# Tuning a minibinder against a Bacteroides XRE family regulator

The target is an XRE family transcriptional regulator from Bacteroides, possibly just one domain of it.

Target sequence: MMDRKELSFMIKNMRENSGVSKYRASKDSGLTEIQIGYMDDATHSYSIGNMFRYLNAIGGYLQIRSSIYKNSFILKSREDFVIAFKEMRATNQLSQKKAALKIGVNSAIITGIESRNIDTSVDKFIQCVYGLEYEIIVKKAN

Starting binder, 91 residues: MSREEEREIRRIMRRMERFIARLRRRYSEREVIEMFRYLKEIGLLDNIIIAAQEEDLDPDDLSEEFVKELIKFAEELFREFRRRGGRGRRR

Structure prediction before any mutation:
Amino acid sequence: MMDRKELSFMIKNMRENSGVSKYRASKDSGLTEIQIGYMDDATHSYSIGNMFRYLNAIGGYLQIRSSIYKNSFILKSREDFVIAFKEMRATNQLSQKKAALKIGVNSAIITGIESRNIDTSVDKFIQCVYGLEYEIIVKKAN
Amino acid sequence: MSREEEREIRRIMRRMERFIARLRRRYSEREVIEMFRYLKEIGLLDNIIIAAQEEDLDPDDLSEEFVKELIKFAEELFREFRRRGGRGRRR
């Protein structure tokens, strides 16, 4: 299973391989250079909302796919994740409570994701995706 | 600090009571408010809010260690704030 450091490293590498400085990513995302630096270092958690702002500024996005299930999802925003997560849970044929048990989180985390009331940390995002038998692929839009 | 800014920061602090209670062991309420204002200015407050809220919603054996790391992180940033002249002094 991927973790925050591995995902963050993939995003940082995509920025660097594209020749995009932290300054340029900052201007194009609306995030500060401090925020970009902290996401690149990945020593602390950050929101998927900010993750998607960073990805969009460098021409990246996420694909969610599975070796078990046939459906896949393209994520460019937190809102895309809310929609995809409901579908991933439905594909697993799980209630919110049973999904929380399978993933290994309190059910309040699941309720929060689906209600759009609470932004989601990248750590819980990864745990939820992999817990439902999907994986995260970092992709470049050419 | 404006009255509107302080009201918003106090609202944020109520969403993360366990984290705030631990900061209050070392810092006054005014110092925590100034710390949070600085974290908001540099764009890092949201990261801390989400981590603290998820910890409150989903506590586990690692939660104490995680909160300690967040406190150390906030303390380091607050010390940086003081060095750059954005001071709240204690006597």

The site combines the target's helical residues I34, Q35, Y38, N50, A108, I109, D123 and K124 with its loop residues T32, H44 to S47, V105, N106, R116 and I118 to S121. The starting binder meets it mainly through helix 4. Binder I42 and L44 rest against target I34, binder E54 hydrogen-bonds to target S121, and binder D58, in the following loop, forms a salt bridge with target K124. From helix 5, binder F73 reaches target Y38 and H44.

Structures and binding changes alike come from a computer model's assessment of each variant, not from measurement. Every mutation is made in the binder, on the running best.

## Design 1: N47R/E54P

Probably, N47R/E54P leaves the binder binding the target much less tightly. Both positions lie in helix 4, where N47 leans on target Y46, while E54 touches target I109 and K124 and hydrogen-bonds to the side chain and backbone of target S121. The variant cannot be placed reliably on the target.

Proline can neither make those hydrogen bonds nor easily fit within a helix, and arginine adds length and positive charge. Either could be responsible. The starting design remains the running best.

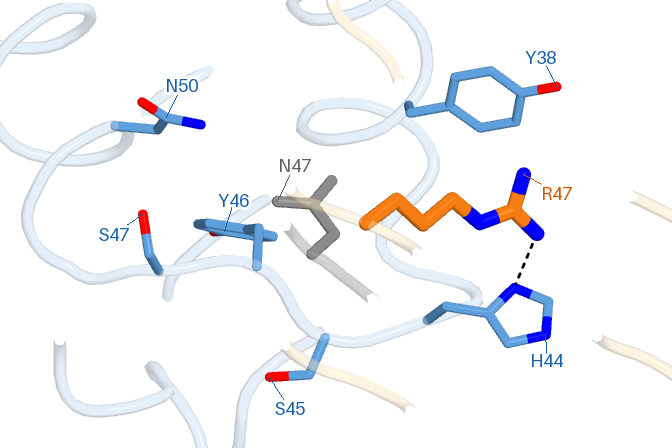
Binder N47R, with the old side chain in gray, the new one in orange, and target Y38, H44 to S47 and N50 in blue. The close-ups each come from a single predicted structure, whose polar contacts are dashed; the text goes by what most predictions agree on, which may be fewer bonds.

## Design 2: L44M/E69K

Given L44M/E69K, the variant is expected to roughly equal the running best in binding the target. In helix 4, L44 lies against target I34, Q35 and Y38, and methionine keeps Q35 and Y38 but loses I34. In helix 5, E69 only grazes target H44, and lysine makes no lasting contact.

Position 44 seems to tolerate another hydrophobic side chain, and position 69 may be too peripheral for its charge to matter. Neither mutation is kept.

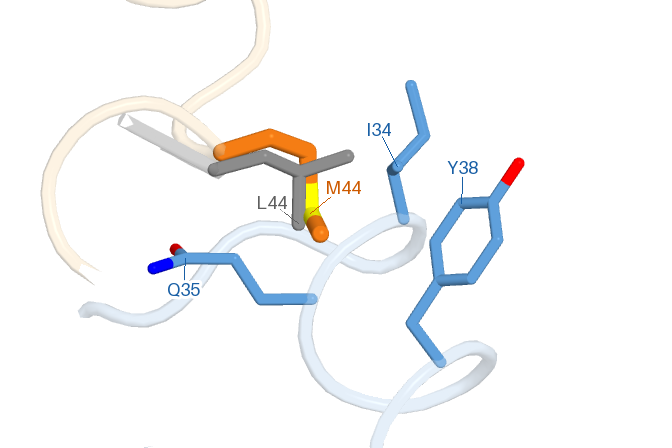
Binder L44M beside target I34, Q35 and Y38.

## Design 3: A74I

If A74I is introduced into the binder, binding to the target is predicted to improve. Neither alanine nor isoleucine at this helix 5 position makes steady contact with the target, so the contacts do not explain the gain. The larger hydrophobic side chain might brace the binder's own fold next to F73, but that is conjecture. A74I is carried forward.

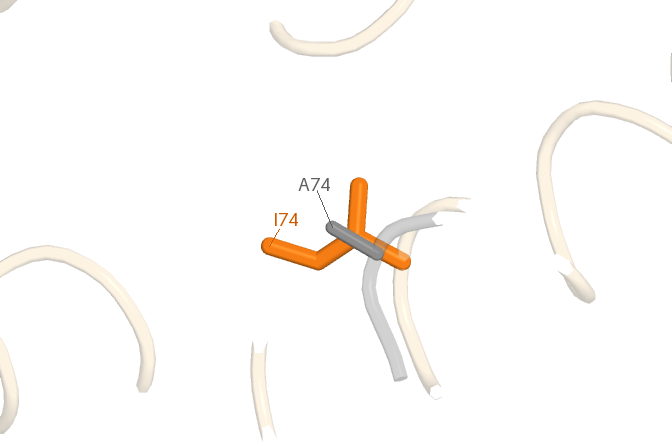
Binder A74I, with no target residue near enough to be drawn.

## Design 4: E54S

Probably, E54S leaves the binder binding the target far less tightly. The helix 4 glutamate sits against target K124 and hydrogen-bonds to both the side chain and backbone of target S121. With serine, no dependable binding arrangement emerges.

This mutation comes alone, so the predicted loss belongs to position 54. Serine can hydrogen-bond, but it is short and uncharged, which suggests that this pocket prefers a carboxylate. E54 stays.

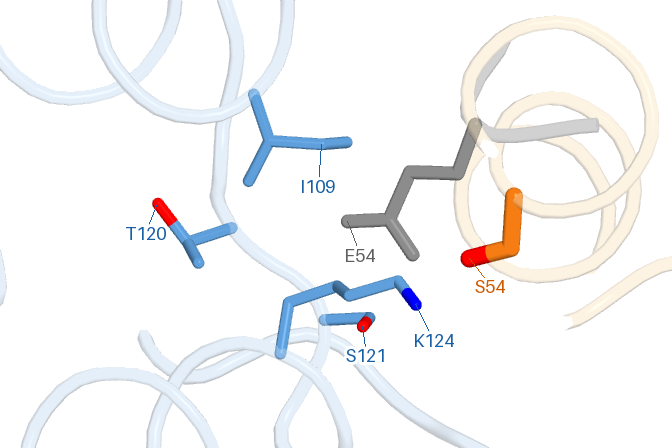
Binder E54S beside target I109, T120, S121 and K124.

## Design 5: I42V/L57M

Given I42V/L57M, the variant is expected to bind the target about as well as the running best. In helix 3, valine reproduces the contact of I42 with target I34 and its backbone hydrogen bond to target T32. In helix 4, methionine keeps the contacts of L57 with target A108 and I109 and its backbone hydrogen bond to target N106, and also reaches target I118.

Backbone bonds can survive a side-chain swap, and both replacements remain hydrophobic, which probably explains the tolerance. The running best is unchanged.

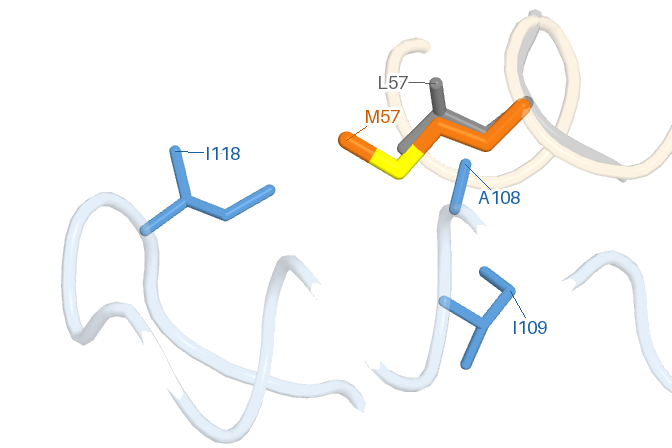
Binder L57M beside target A108, I109 and I118.

## Design 6: N47Y/F66T

If N47Y/F66T is introduced, binding to the target is predicted to weaken sharply. N47 now touches target Y38 and Y46 and hydrogen-bonds to the backbone of target S47. Tyrosine keeps the aromatic neighbours and reaches target N50, but gives up that bond. In helix 5, threonine loses the contact of F66 with target S45. The salt bridge from binder D58 to target K124 also disappears.

A bulky ring may be a poor substitute for a small polar group at 47, though the two mutations cannot be separated here. Both are dropped.

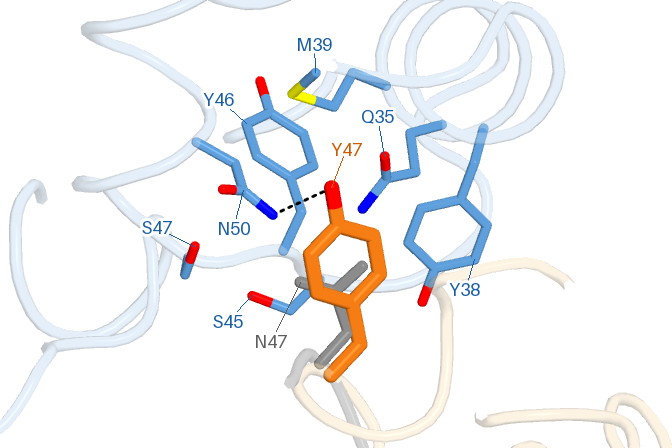
Binder N47Y among target Q35, Y38, M39, S45, Y46, S47 and N50.

## Design 7: A51Q/F66E

Probably, A51Q/F66E leaves the binder binding the target more tightly. A51, in helix 4, has no steady partner, whereas glutamine reaches target S45 and hydrogen-bonds to its backbone and to target Y38. Glutamate at 66 gives up the phenylalanine's contact with that same serine. Elsewhere, binder N47 gains a hydrogen bond to target N50, while binder D58 loses target V105 and its salt bridge to target K124.

The glutamine's reach and amide group offer a plausible explanation, although it is not tested alone. Evidently the ring at 66 is dispensable in this combination. Both mutations join the running best.

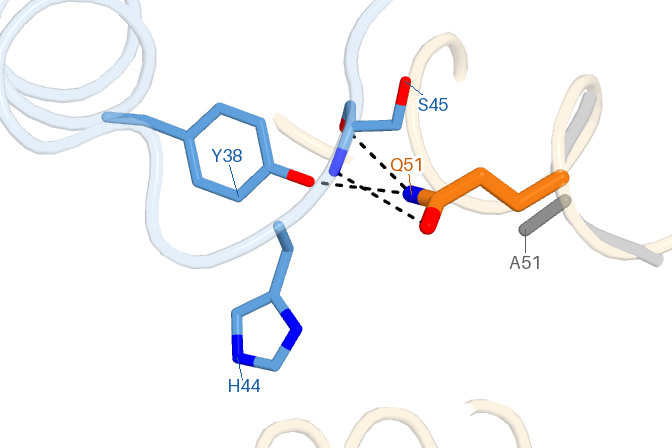
Binder A51Q beside target Y38, H44 and S45.

## Design 8: E55V/L77A

Given E55V/L77A, the variant is expected to fall far short of the running best in binding the target. Neither position 55 in helix 4 nor 77 in helix 5 steadily touches the target, before or after. Yet binder N47 loses its contact with target Y38 and its hydrogen bond to target N50, and binder Q51 loses its bond to target Y38.

The effect therefore looks indirect. Valine favors helices less than glutamate does and might disturb helix 4, but the cause is unresolved. This pair is set aside.

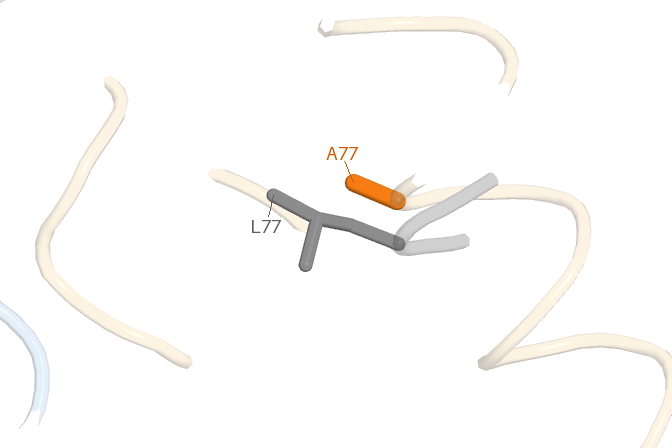
Binder L77A, with no target residue within drawing range.

## Design 9: N47T/E54A

If N47T/E54A is introduced, binding to the target is expected to weaken greatly. These mutations replace the amide that hydrogen-bonds to target S47 and N50 and the carboxylate that bonds to target S121. The variant's position on the target becomes too uncertain to read contacts from.

Alanine, like serine before it, lacks the acid at 54, which could suffice to explain the outcome. We therefore learn little about threonine at 47. Neither mutation is retained.

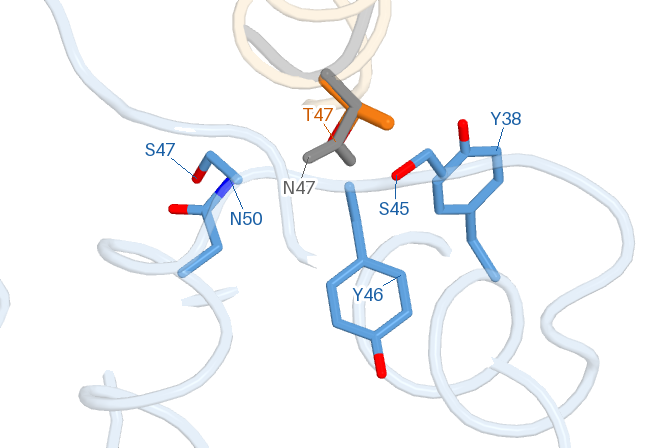
Binder N47T, with the variant laid onto the earlier design's pose, near target Y38, S45, Y46, S47 and N50.

## Design 10: L62K/L77A

Probably, L62K/L77A leaves the binder holding the target more tightly. Position 62, in the loop before helix 5, and position 77 both stay out of steady contact. Binder L57 regains its backbone hydrogen bond to target N106, and binder D58 settles against target V105 and K124. However, binder Q51 loses its bond to target Y38, binder L57 leaves target I109, and binder D61 loses a salt bridge to target K124.

These mixed changes do not clearly explain the gain. L77A also appears in design 8, so it is not invariably harmful, and suspicion there shifts toward E55V or that particular pairing. L62K and L77A are carried forward.

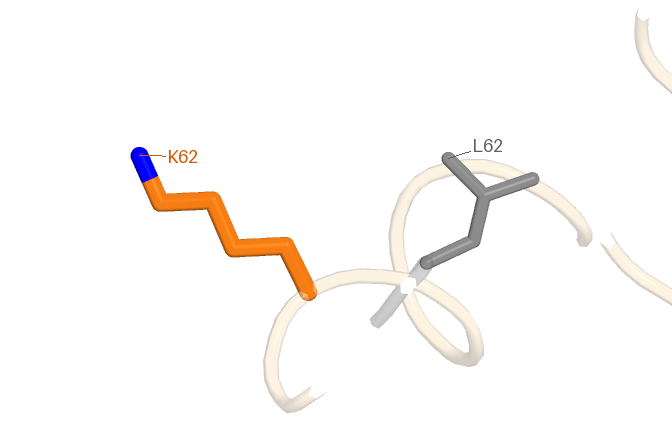
Binder L62K, with the old binder laid onto the new pose and no target residue close enough to draw.

## Design 11: I48T/L70K

Given I48T/L70K, the variant is expected to fall short of the running best in binding the target. I48 in helix 4 brushes target Y38, and L70 in helix 5 brushes target Y38 and H44. Threonine makes no lasting contact, while lysine hydrogen-bonds to Y38. Binder L57 recovers target I109, but binder L44 loses target Q35, and binder D46 and N47 lose their bonds to target N50.

A new hydrogen bond does not guarantee a net gain. Making both positions polar may loosen the hydrophobic packing around target Y38. The running best stands.

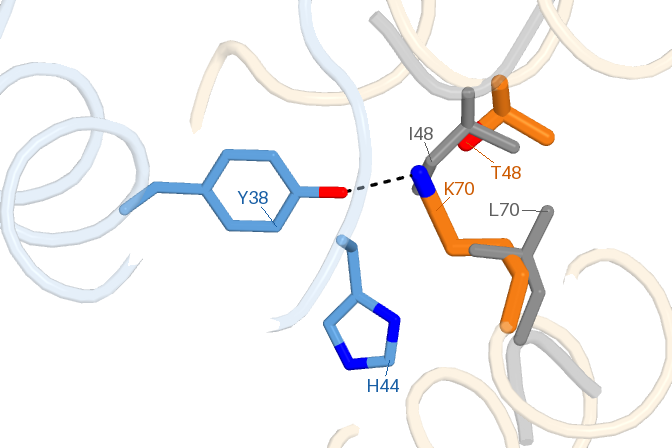
Binder L70K and I48T beside target Y38 and H44.

## Design 12: N47D/I50T

If N47D/I50T is introduced, binding to the target is predicted to improve. Aspartate keeps the asparagine's contacts with target Y38 and Y46 and its hydrogen bonds to target N50 and the S47 backbone, and adds a bond to target Q35. One turn along helix 4, threonine retains the contacts of I50 with target S47, T120 and S121 but loses target D119.

Elsewhere, binder Q51 recovers its bond to target Y38, binder L57 returns to target I109, and binder D61 regains its salt bridge to target K124, while some other contacts lapse. A compact hydrogen-bond acceptor seems suited to the amides around 47, and a hydroxyl to the polar surroundings of 50. Both mutations are kept, with the credit undivided.

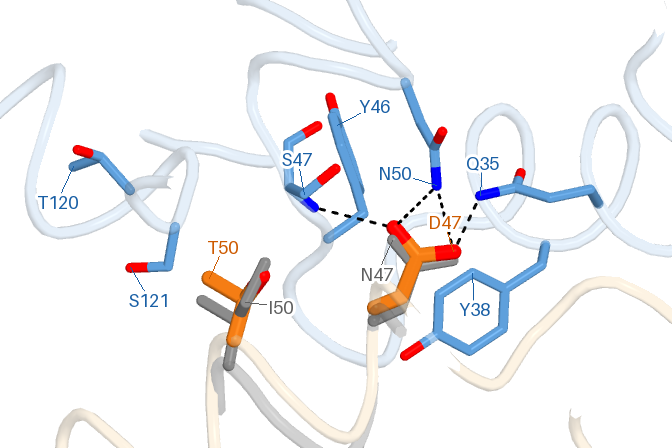
Binder N47D and I50T among target Q35, Y38, Y46, S47, N50, T120 and S121.

## Design 13: Q53L/D58P

Probably, Q53L/D58P leaves the binder binding the target much less tightly. Leucine loses the faint contact that Q53, in helix 4, makes with target I118. The loop residue D58 now touches target V105, N106 and I109, hydrogen-bonds to the N106 backbone and forms a salt bridge with target K124. Proline merely skims N106.

The binder shifts on the target, separating binder L44 from target I34 and binder D47 and Q51 from their interactions with target Y38. Losing the acid and stiffening the loop are plausible causes, though Q53L may contribute. Both are discarded.

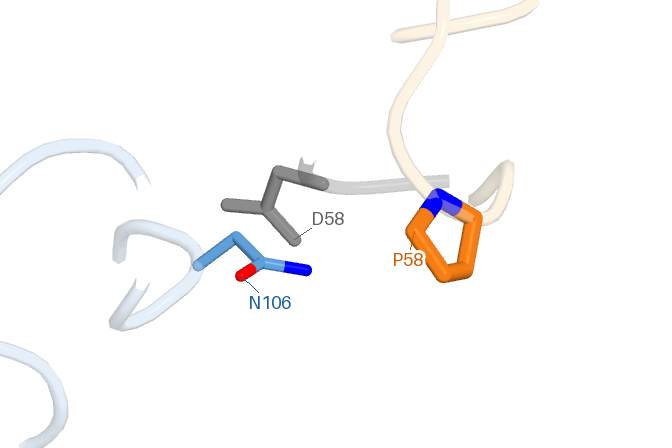
Binder D58P near target N106, with the old binder laid onto the new pose.

## Design 14: E54D

Given E54D, the variant is expected to roughly match the running best in binding the target. Although shorter, aspartate preserves the hydrogen bonds to target S121 and the contacts with target I109 and K124. Binder D47, T50 and D58 gain contacts, while binder Q51 loses its bond to target Y38 and binder D61 its salt bridge to target K124.

Set beside E54S, this suggests that the carboxylate matters more than the exact chain length. The running best keeps E54.

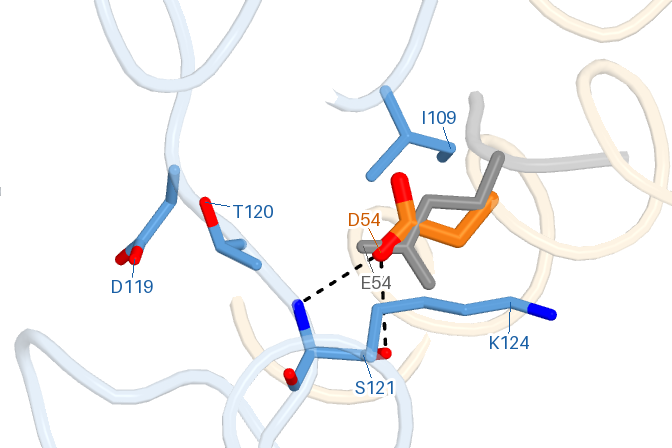
Binder E54D beside target I109, D119, T120, S121 and K124.

## Design 15: I48L/D58S

If I48L/D58S is introduced, binding to the target is predicted to weaken markedly. Leucine loses the light touch of I48 on target Y38. Serine stays against target N106 and I109, but lacks the aspartate's contact with target V105, hydrogen bond to N106 and salt bridge to target K124. Binder D47 and T50 gain contacts, but binder L57, D61 and L70 lose interactions with target I109, K124 and H44, respectively.

Both replacements of D58 accompany large predicted losses, hinting that its acid matters, though neither is tested alone. These mutations are not kept.

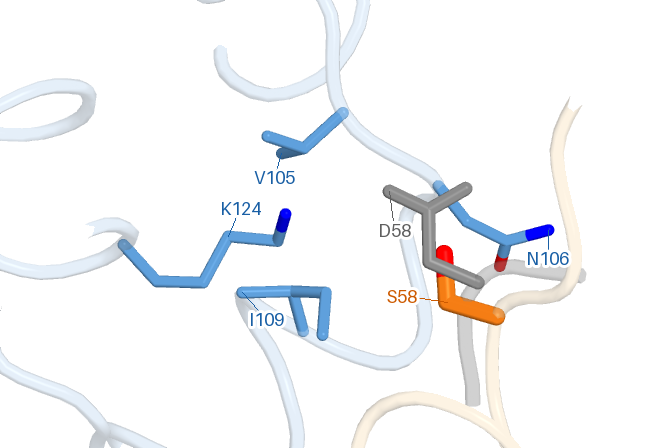
Binder D58S beside target V105, N106, I109 and K124.

## Design 16: T50V/F73L

Probably, T50V/F73L leaves the binder binding the target less tightly. Valine keeps the threonine's neighbours, target S47, T120 and S121, and adds target D119. Leucine, like F73, touches target Y38 and H44. Binder D47 gains a bond to target S47 and binder L57 one to target N106, but binder D47 and Q51 lose interactions with target Y38, and binder D61 loses its salt bridge.

The mutated residues' own contacts explain little. Removing the hydroxyl, the aromatic ring or both may worsen the fit. The running best is retained.

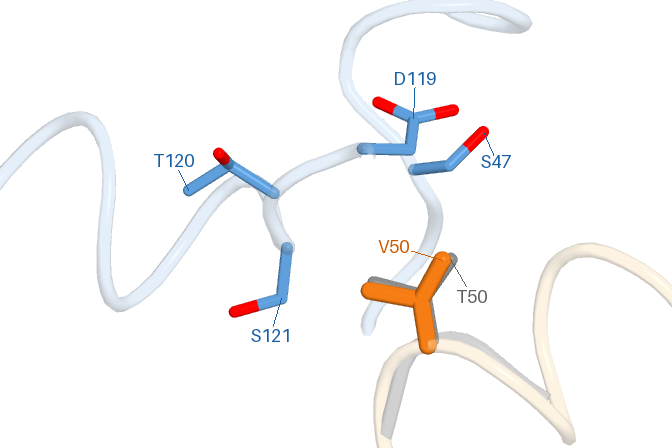
Binder T50V beside target S47, D119, T120 and S121.

## The overall best

Design 12 is the overall best, carrying N47D/I50T/A51Q/L62K/F66E/A74I/L77A. Its interface is modelled with confidence, and it is predicted to bind far better than the start.

Final sequence: MSREEEREIRRIMRRMERFIARLRRRYSEREVIEMFRYLKEIGLLDDIITQAQEEDLDPDDKSEEEVKELIKFIEEAFREFRRRGGRGRRR

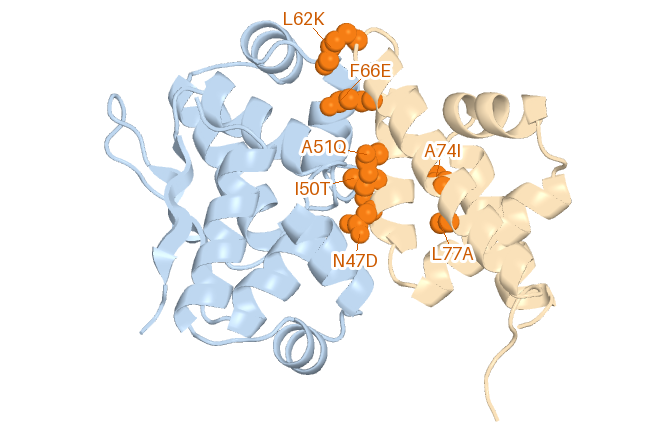
The final complex, with the target in pale blue, the binder in pale orange and side chains that differ from the start as orange spheres.

## What this target wants from a binder

The predictions favor an interface centred on helix 4 and its following loop. The clearest preference is for an acid at binder 54, either glutamate or aspartate, facing target S121. On evidence from paired mutations, they also favor aspartate at binder 58 near target N106 and K124, aspartate at binder 47 near target Q35 and N50, threonine at binder 50 against target S47, T120 and S121, and glutamine at binder 51 reaching target Y38 and S45.

Around these polar contacts, the favored designs keep hydrophobic side chains at binder 42 and 44 by target I34, at binder 57 by target A108 and I109, and at binder 70 and 73 by target H44 and Y38. Conservative swaps appear tolerated at 42, 44 and 57. Isoleucine at binder 74 is favored without touching the target. Binder E66 ends up near the like charge of target D123, so its presence does not show that it is ideal.

The predictions argue most firmly against removing the acid at binder 54. More tentatively, they discourage replacing D58, putting bulky residues at 47, introducing proline at 54 or 58 or valine at 55, and making 48 and 70 polar together.